PqqD, coenzyme PQQ synthesis protein D, poses a mixed chemical problem at this site. Its strands expose hydrophobic side chains among acidic residues and open backbone groups, so a binder has to cover the greasy patches without stranding their polar neighbours.

The target sequence is: METTGAEFRLRPDVSMAETDYGLVLLDGRNGEYWQLNDTAAQIVQRLLDGHSPDEVVRFLVSEYEVTSADAERDVAELVAGMLESGMVTR

The starting minibinder, of 66 residues, is: SFSSFFFGFFGGFHMRLDVEAAKELLAIAEKALEEAEEKGDEEKEEEVKRFIKRARELLLKLEAAQ

The two are predicted to dock like this:
């Protein structure tokens, strides 16, 4: 059975604006928003581009001086928060 | 209200939109649109225009409810 890599999508009613300091997501149905700094924005955009959480963790470890465990925790917490907010689906 | 979170590596917050936030988001997005137009980045222009349209719609609804 083939395993898909795409697990992270914005809901259709969510709009996004990339800014010079990060990213803003706006939920047009719930009237809620996320304001993310540049590092968080890079995580979200890579996930939306179809990279797996594991690929994002490897990117973070290679680009910044962080451990794999810390990167895994941060990515998992961001994904959980976005899913809990209702702005993204798997 | 909603959670904000702070990591050693990245940060952000998640909040309910109100009139002040909607106006701030519009100002931010209008600046981002100007930058995308200067660069000729059509995909980003489209993306930010959709954001602006939605934020304006929400602002009008929020103001009407005051």
């Amino acid at each position: 059975m083939e395993t898909t890599g795409a697990e992270f999508r914005l809901r259709p009613d969510v709009s996004m604006a990339e800014t010079d300091y990060g990213l803003v997501l706006l939920d047009g149905r719930n009237g809620e928003y996320w304001q993310l700094n540049d590092t968080a924005a890079q995580i979200v955009q890579r996930l939306l581009d179809g990279h797996s959480p594991d690929e994002v963790v490897r990117f973070l470890v290679s680009e910044y001086e962080v451990t794999s465990a810390d990167a895994e925790r941060d990515v998992a917490e961001l994904v959980a928060g976005m899913l809990e907010s209702g702005m993204v689906t798997r | 209200s909603f959670s904000s979170f702070f990591f050693g590596f990245f940060g952000g917050f998640h909040m309910r939109l109100d009139v002040e936030a909607a106006k701030e988001l519009l100002a931010i997005a209008e600046k981002a649109l100007e930058e995308a137009e200067e660069k000729g980045d059509e995909e980003k222009e489209e993306e930010v225009k959709r954001f602006i349209k939605r934020a304006r719609e929400l602002l009008l609804k929020l103001e009407a409810a005051q």

The binder lays a long loop along target residues Gly31 to Asn37 and sets two helices against the adjoining strands. All structures and outcomes here are computed, and none has been measured at the bench. Each candidate is made from the best design so far, the baseline.

## Leu17 to Ile

Following Leu17 to Ile, the binder is predicted to hold the target less tightly. This loop residue keeps its backbone hydrogen bond to target Gly31 and its packing against Gly31 and Tyr33, but loses target Leu26. Branching closer to the backbone probably spoils its reach. Leucine stays.

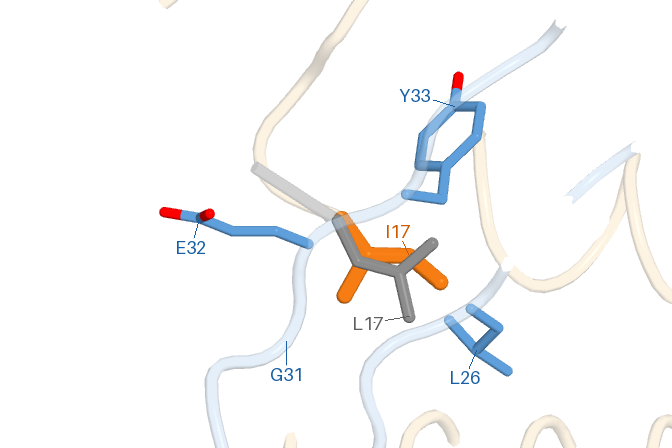
Leu17 to Ile, with the old side chain gray, the new one orange, and target Leu26, Gly31 and Tyr33 blue. Only one of the repeated predictions is pictured each time, with dashes for its possible hydrogen bonds; some don't hold up in repeat predictions, and the text doesn't count them.

## Ser3 to Asn, His14 to Pro

Computationally, the candidate carrying Ser3 to Asn and His14 to Pro compares favorably with the baseline. In the loop, Asn3 only grazes target Asp70. Pro14 gives up histidine's contacts with target Glu32 and Ser85 but stays against Trp34, which gains a hydrogen bond from the binder's Gly12 backbone. Binder Phe5 and Phe7 lose some packing. Proline may stiffen the loop usefully, though neither edit is isolated. Both carry forward.

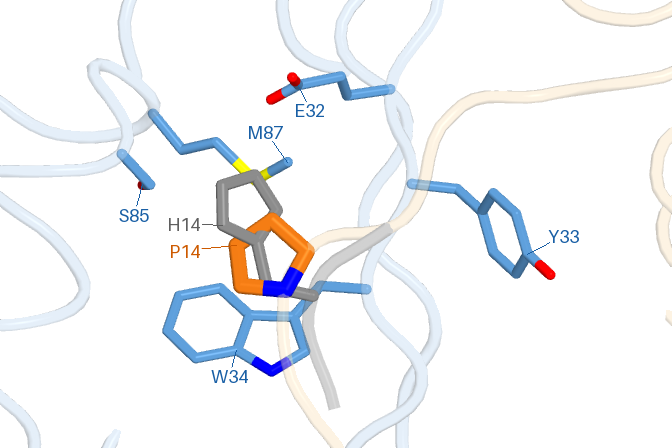
His14 to Pro, with target Glu32, Trp34 and Ser85.

## Phe6 to Met, Glu47 to Tyr

Checked in silico, Phe6 to Met with Glu47 to Tyr looks like a wash. Loop residue 6 rests on target Asp74 either way. On the second helix, Tyr47 still meets target Met16 and adds a hydrogen bond to Glu18, perhaps merely replacing water. Neither edit is kept.

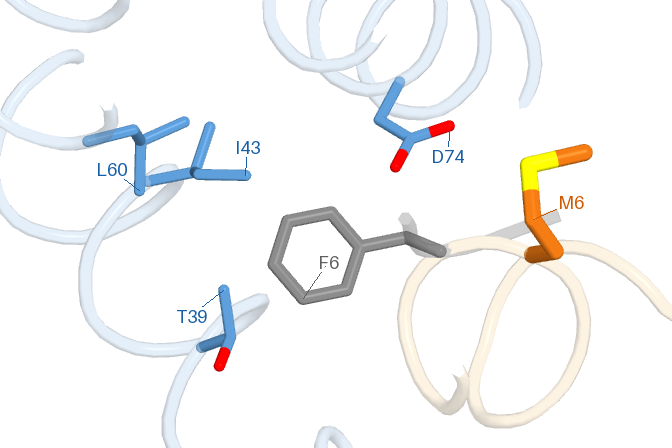
Phe6 to Met, with target Thr39, Ile43, Leu60 and Asp74.

## Arg54 to His

As for Arg54 to His, the prediction is tighter binding. On the second helix, arginine hydrogen-bonds to the target's Asp13 backbone and leans on Leu26. Histidine instead sits against target Asp13 and Gly28 and bonds to Ser15, while binder Arg50 gains contacts with target Pro12, Val14 and Ser15. The compact ring may simply fit this corner better. This becomes the baseline.

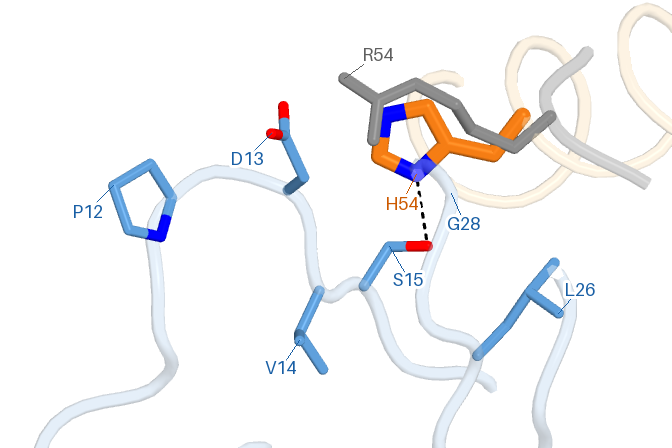
Arg54 to His, with target Asp13, Ser15, Leu26 and Gly28.

## Phe6 to Met, Leu17 to His

After Phe6 to Met and Leu17 to His, binding is expected to be far weaker. Met6 only brushes target Asp74. His17 still bonds to target Gly31, but no longer backbone to backbone, and trades packing on Gly31 and Tyr33 for Glu32. Binder Leu58 also leaves target Leu26 and Gly28. Since Met6 is tolerated in the earlier pair, the polar histidine is the likelier cause. Both are dropped.

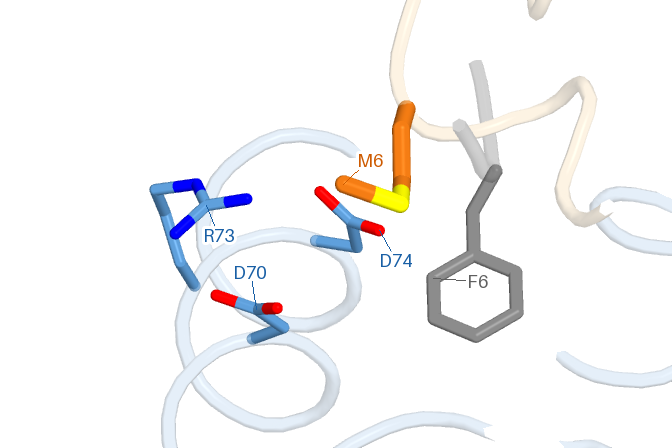
Phe6 to Met near target Asp70, Arg73 and Asp74, with the old binder laid onto the new pose.

## Met15 to Gln

The candidate carrying Met15 to Gln is computed to bind comparably to the baseline. Glutamine preserves the loop's packing and backbone pairing with target Tyr33 and adds another hydrogen bond to it. The shared contacts seem to be enough, and methionine stays.

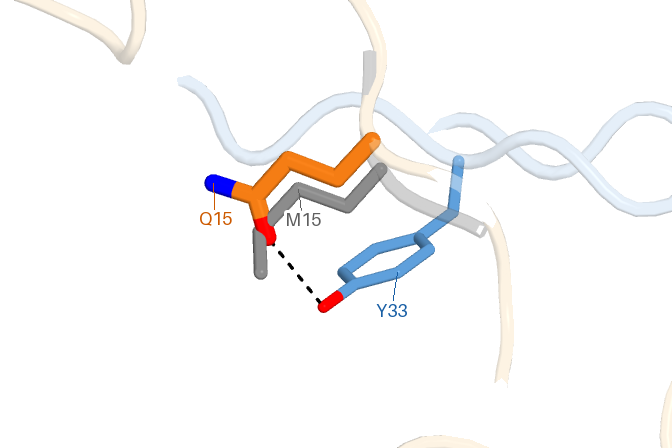
Met15 to Gln, beside target Tyr33.

## Glu35 to Lys

In silico, Glu35 to Lys looks like an even trade. This first-helix position goes from no stable contact to a salt bridge with target Asp20. Exposed ion pairs often barely repay the cost of shedding water, which may apply here. The baseline stands.

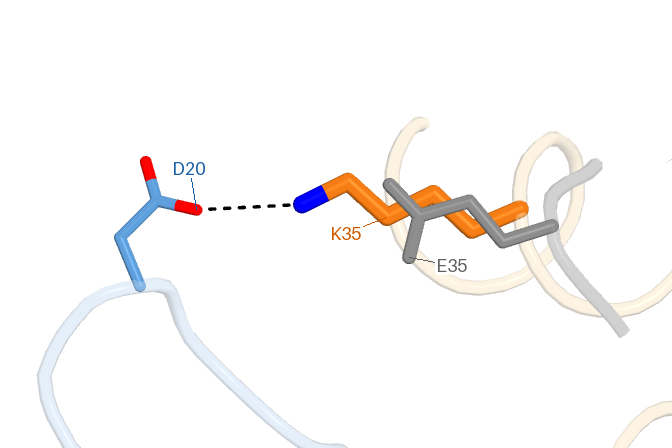
Glu35 to Lys, beside target Asp20.

## His54 to Arg, Glu57 to Lys

For His54 to Arg with Glu57 to Lys, the prediction is looser binding. Arg54 bonds to the target backbone from Pro12 to Val14 but loses Gly28, and binder Arg50 loses its own bonds to that stretch. Further along the helix, residue 57 has no lasting contact in either form. The result agrees with the earlier preference for histidine, and neither edit is kept.

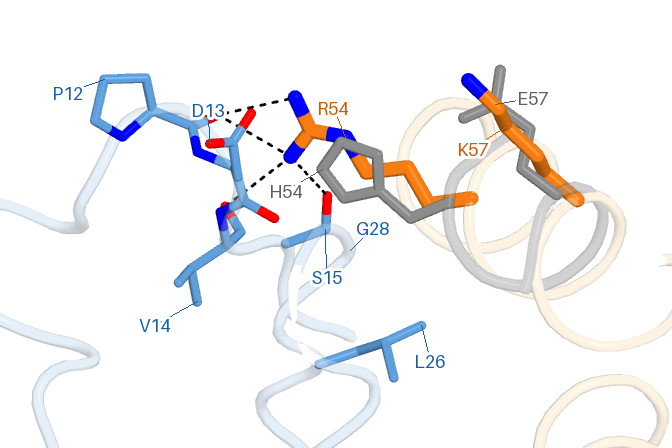
His54 to Arg and Glu57 to Lys, with target Pro12 through Ser15 and Gly28.

## Ile28 to Leu

Following Ile28 to Leu, the binder is expected to hold about as tightly as the baseline. On the first helix, leucine retains target Thr19 and also reaches Tyr21, while binder Arg50 lets go of the target backbone. Either aliphatic shape seems adequate, and isoleucine stays.

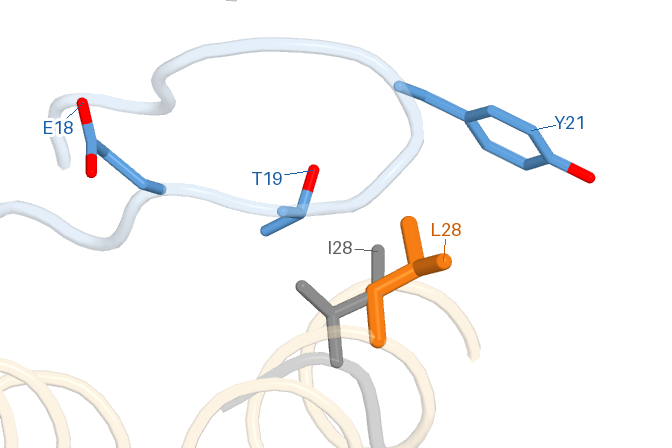
Ile28 to Leu, with target Glu18, Thr19 and Tyr21.

## Phe6 to His, Arg50 to Ile

Computationally, Phe6 to His with Arg50 to Ile roughly matches the baseline. His6 comes away from target Asp74. On the second helix, Ile50 cannot make arginine's bonds to target Pro12 and Val14, and only skims Ser15. These contacts appear dispensable, but the edits are not adopted.

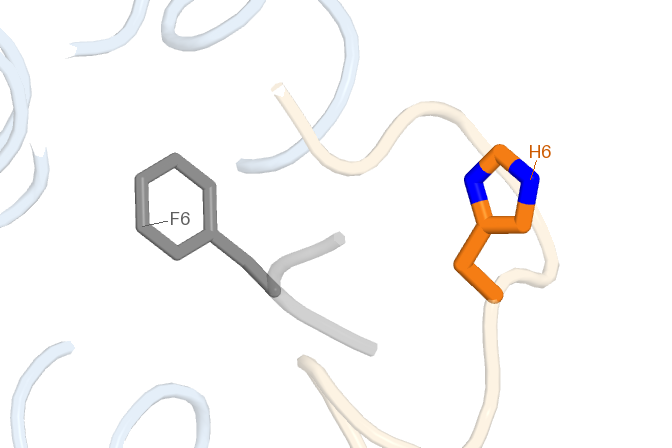
Phe6 to His, with the old binder laid onto the new pose and no target residue near enough to draw.

## Met15 to Arg, Lys44 to Arg

Modelled together, Met15 to Arg and Lys44 to Arg look neutral. Arg15 keeps the backbone bond and packing with target Tyr33, presumably using its aliphatic stem, and Arg44 preserves the second helix's salt bridge to target Glu18. The baseline is unchanged.

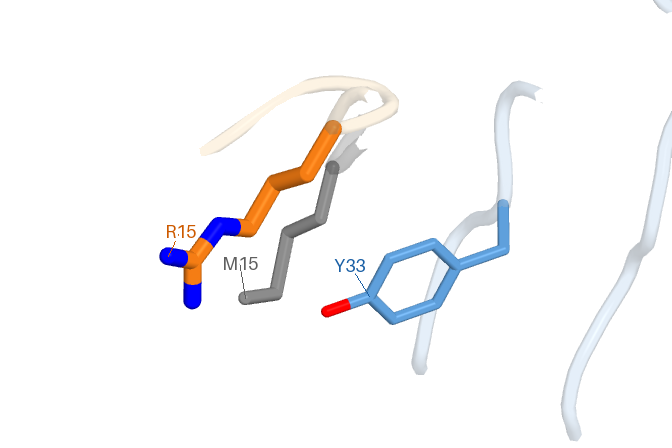
Met15 to Arg, beside target Tyr33.

## Arg50 to Gly, Ala55 to Ser

As for Arg50 to Gly with Ala55 to Ser, predicted binding loosens. Gly50 loses the bonds to target Pro12 and Val14, while residue 55 grazes target Leu26 before and after. Ile50 loses those bonds harmlessly, so contacts explain little. Glycine and serine may instead destabilize the helix. Both are dropped.

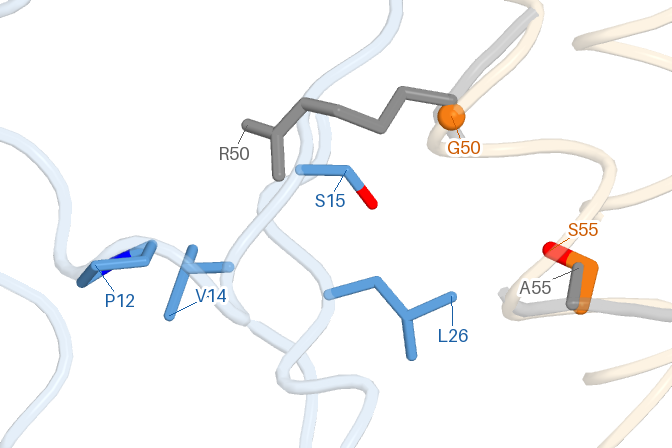
Arg50 to Gly and Ala55 to Ser, with target Pro12, Val14, Ser15 and Leu26.

## Ala29 to Phe, Leu58 to Gln

After Ala29 to Phe and Leu58 to Gln, the binder is predicted to grip far less tightly. Where alanine just brushes target Ala17, Phe29 presses on Ala17 through Thr19 and Val24, and its first-helix neighbours Ile28 and Lys31 lose their target contacts. On the second helix, Gln58 exchanges packing on target Leu26 and Gly28 for a hydrogen bond to the Gly28 backbone. Crowding, lost hydrophobic cover or both could be responsible. Neither edit survives.

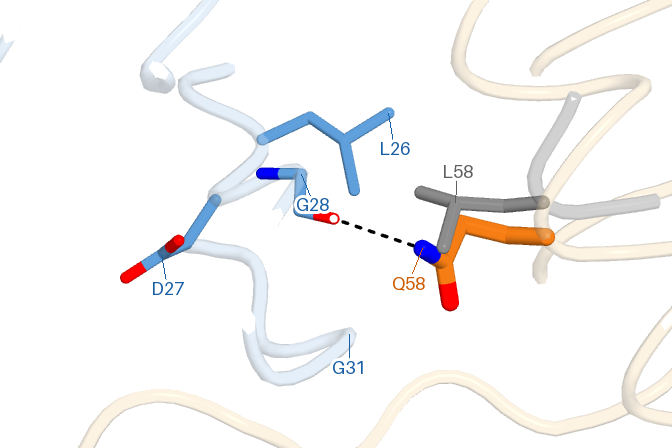
Leu58 to Gln, with target Leu26, Gly28 and Gly31.

## Arg50 to Thr

The candidate carrying Arg50 to Thr is computed to bind on a par with the baseline. Threonine stays against target Ser15 without bonding to Pro12 or Val14, direct evidence that those bonds add little. Arginine remains.

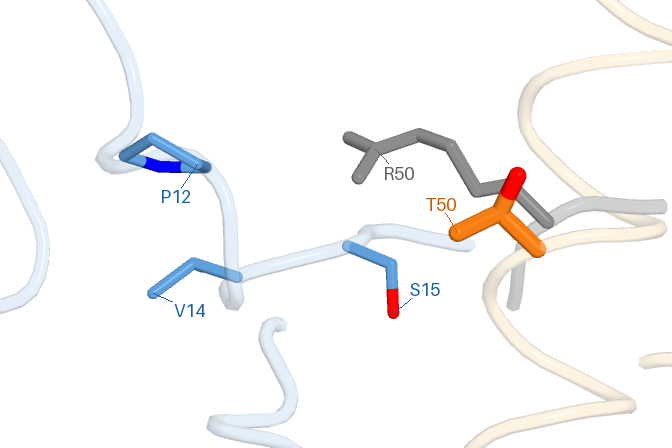
Arg50 to Thr, with target Pro12, Val14 and Ser15.

## Phe2 to Met, Phe51 to Ile

In silico, Phe2 to Met with Phe51 to Ile looks like a severe downgrade. In the baseline, loop residue Phe2 has no settled contact, whereas Phe51, on the second helix, spans target Ser15, Met16, Ala17, Val24 and Leu26. The candidate cannot be placed reliably, so its contacts are unknown, but losing that central ring is the likelier cause. Both edits are discarded.

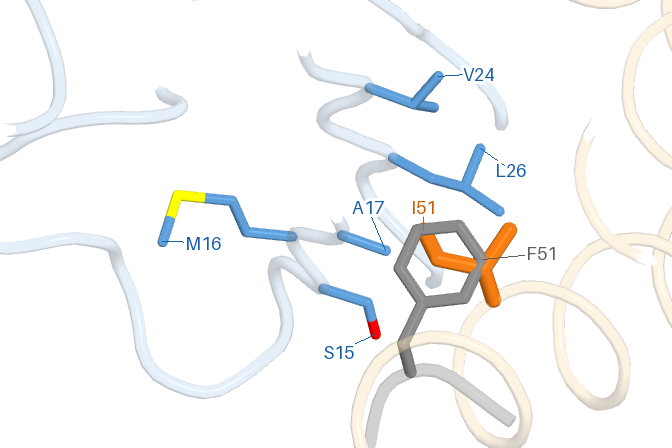
Phe51 to Ile, with target Ser15, Met16, Ala17, Val24 and Leu26.

## Leu17 to Lys, Lys44 to Tyr

For Leu17 to Lys with Lys44 to Tyr, the prediction is much looser binding. Lys17 bonds to the target's Asn30 backbone, giving up Tyr33 and the backbone pairing with Gly31, and binder Met15 loses its backbone bond too. Tyr44 still touches target Glu18 but forfeits the salt bridge. A charge at 17 plausibly unseats the loop, though either edit may contribute. Neither is kept.

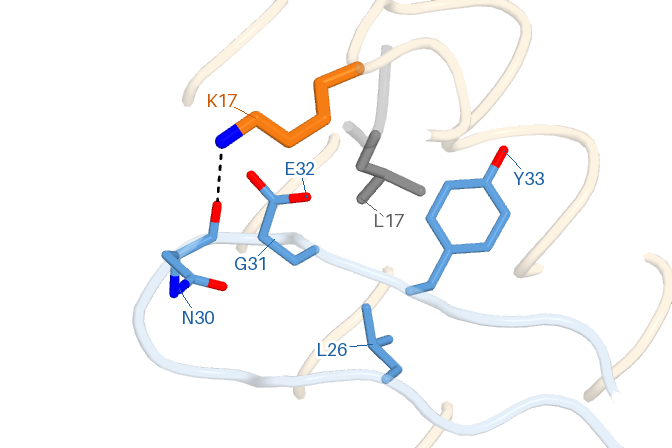
Leu17 to Lys, with target Leu26, Asn30, Gly31 and Tyr33.

## What the target wants

The best design carries Ser3 to Asn, His14 to Pro and Arg54 to His, and is predicted to bind far better than the start.

Its sequence is: SFNSFFFGFFGGFPMRLDVEAAKELLAIAEKALEEAEEKGDEEKEEEVKRFIKHARELLLKLEAAQ

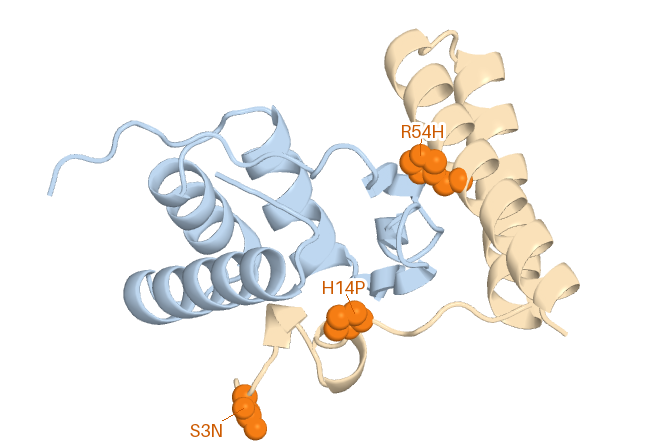
The final complex, with the target pale blue, the binder pale orange and the changed side chains as orange spheres.

The predictions favor hydrophobic cover over target Val24, Leu26 and Tyr33, supplied by binder Leu17, Leu25, Phe51 and Leu58. The case for leucine is clearest at 17, where even isoleucine falls short. Support for Phe51 and Leu58 comes from paired edits, and for Leu25 from contacts alone. The favored loop pairs its backbone at 15 and 17 with target Tyr33 and Gly31, and benefits from Pro14 together with Asn3. At binder position 54, compact histidine outperforms arginine.

There is latitude at binder position 15, which accepts several long side chains, at 28, which takes isoleucine or leucine, and at 50, which tolerates threonine or isoleucine. Extra peripheral salt bridges and hydrogen bonds bring no evident gain. The predictions argue against polar side chains at 17 and, less certainly, against a polar residue at 58, a smaller one at 51, bulk at 29, and poor helix formers in the second helix.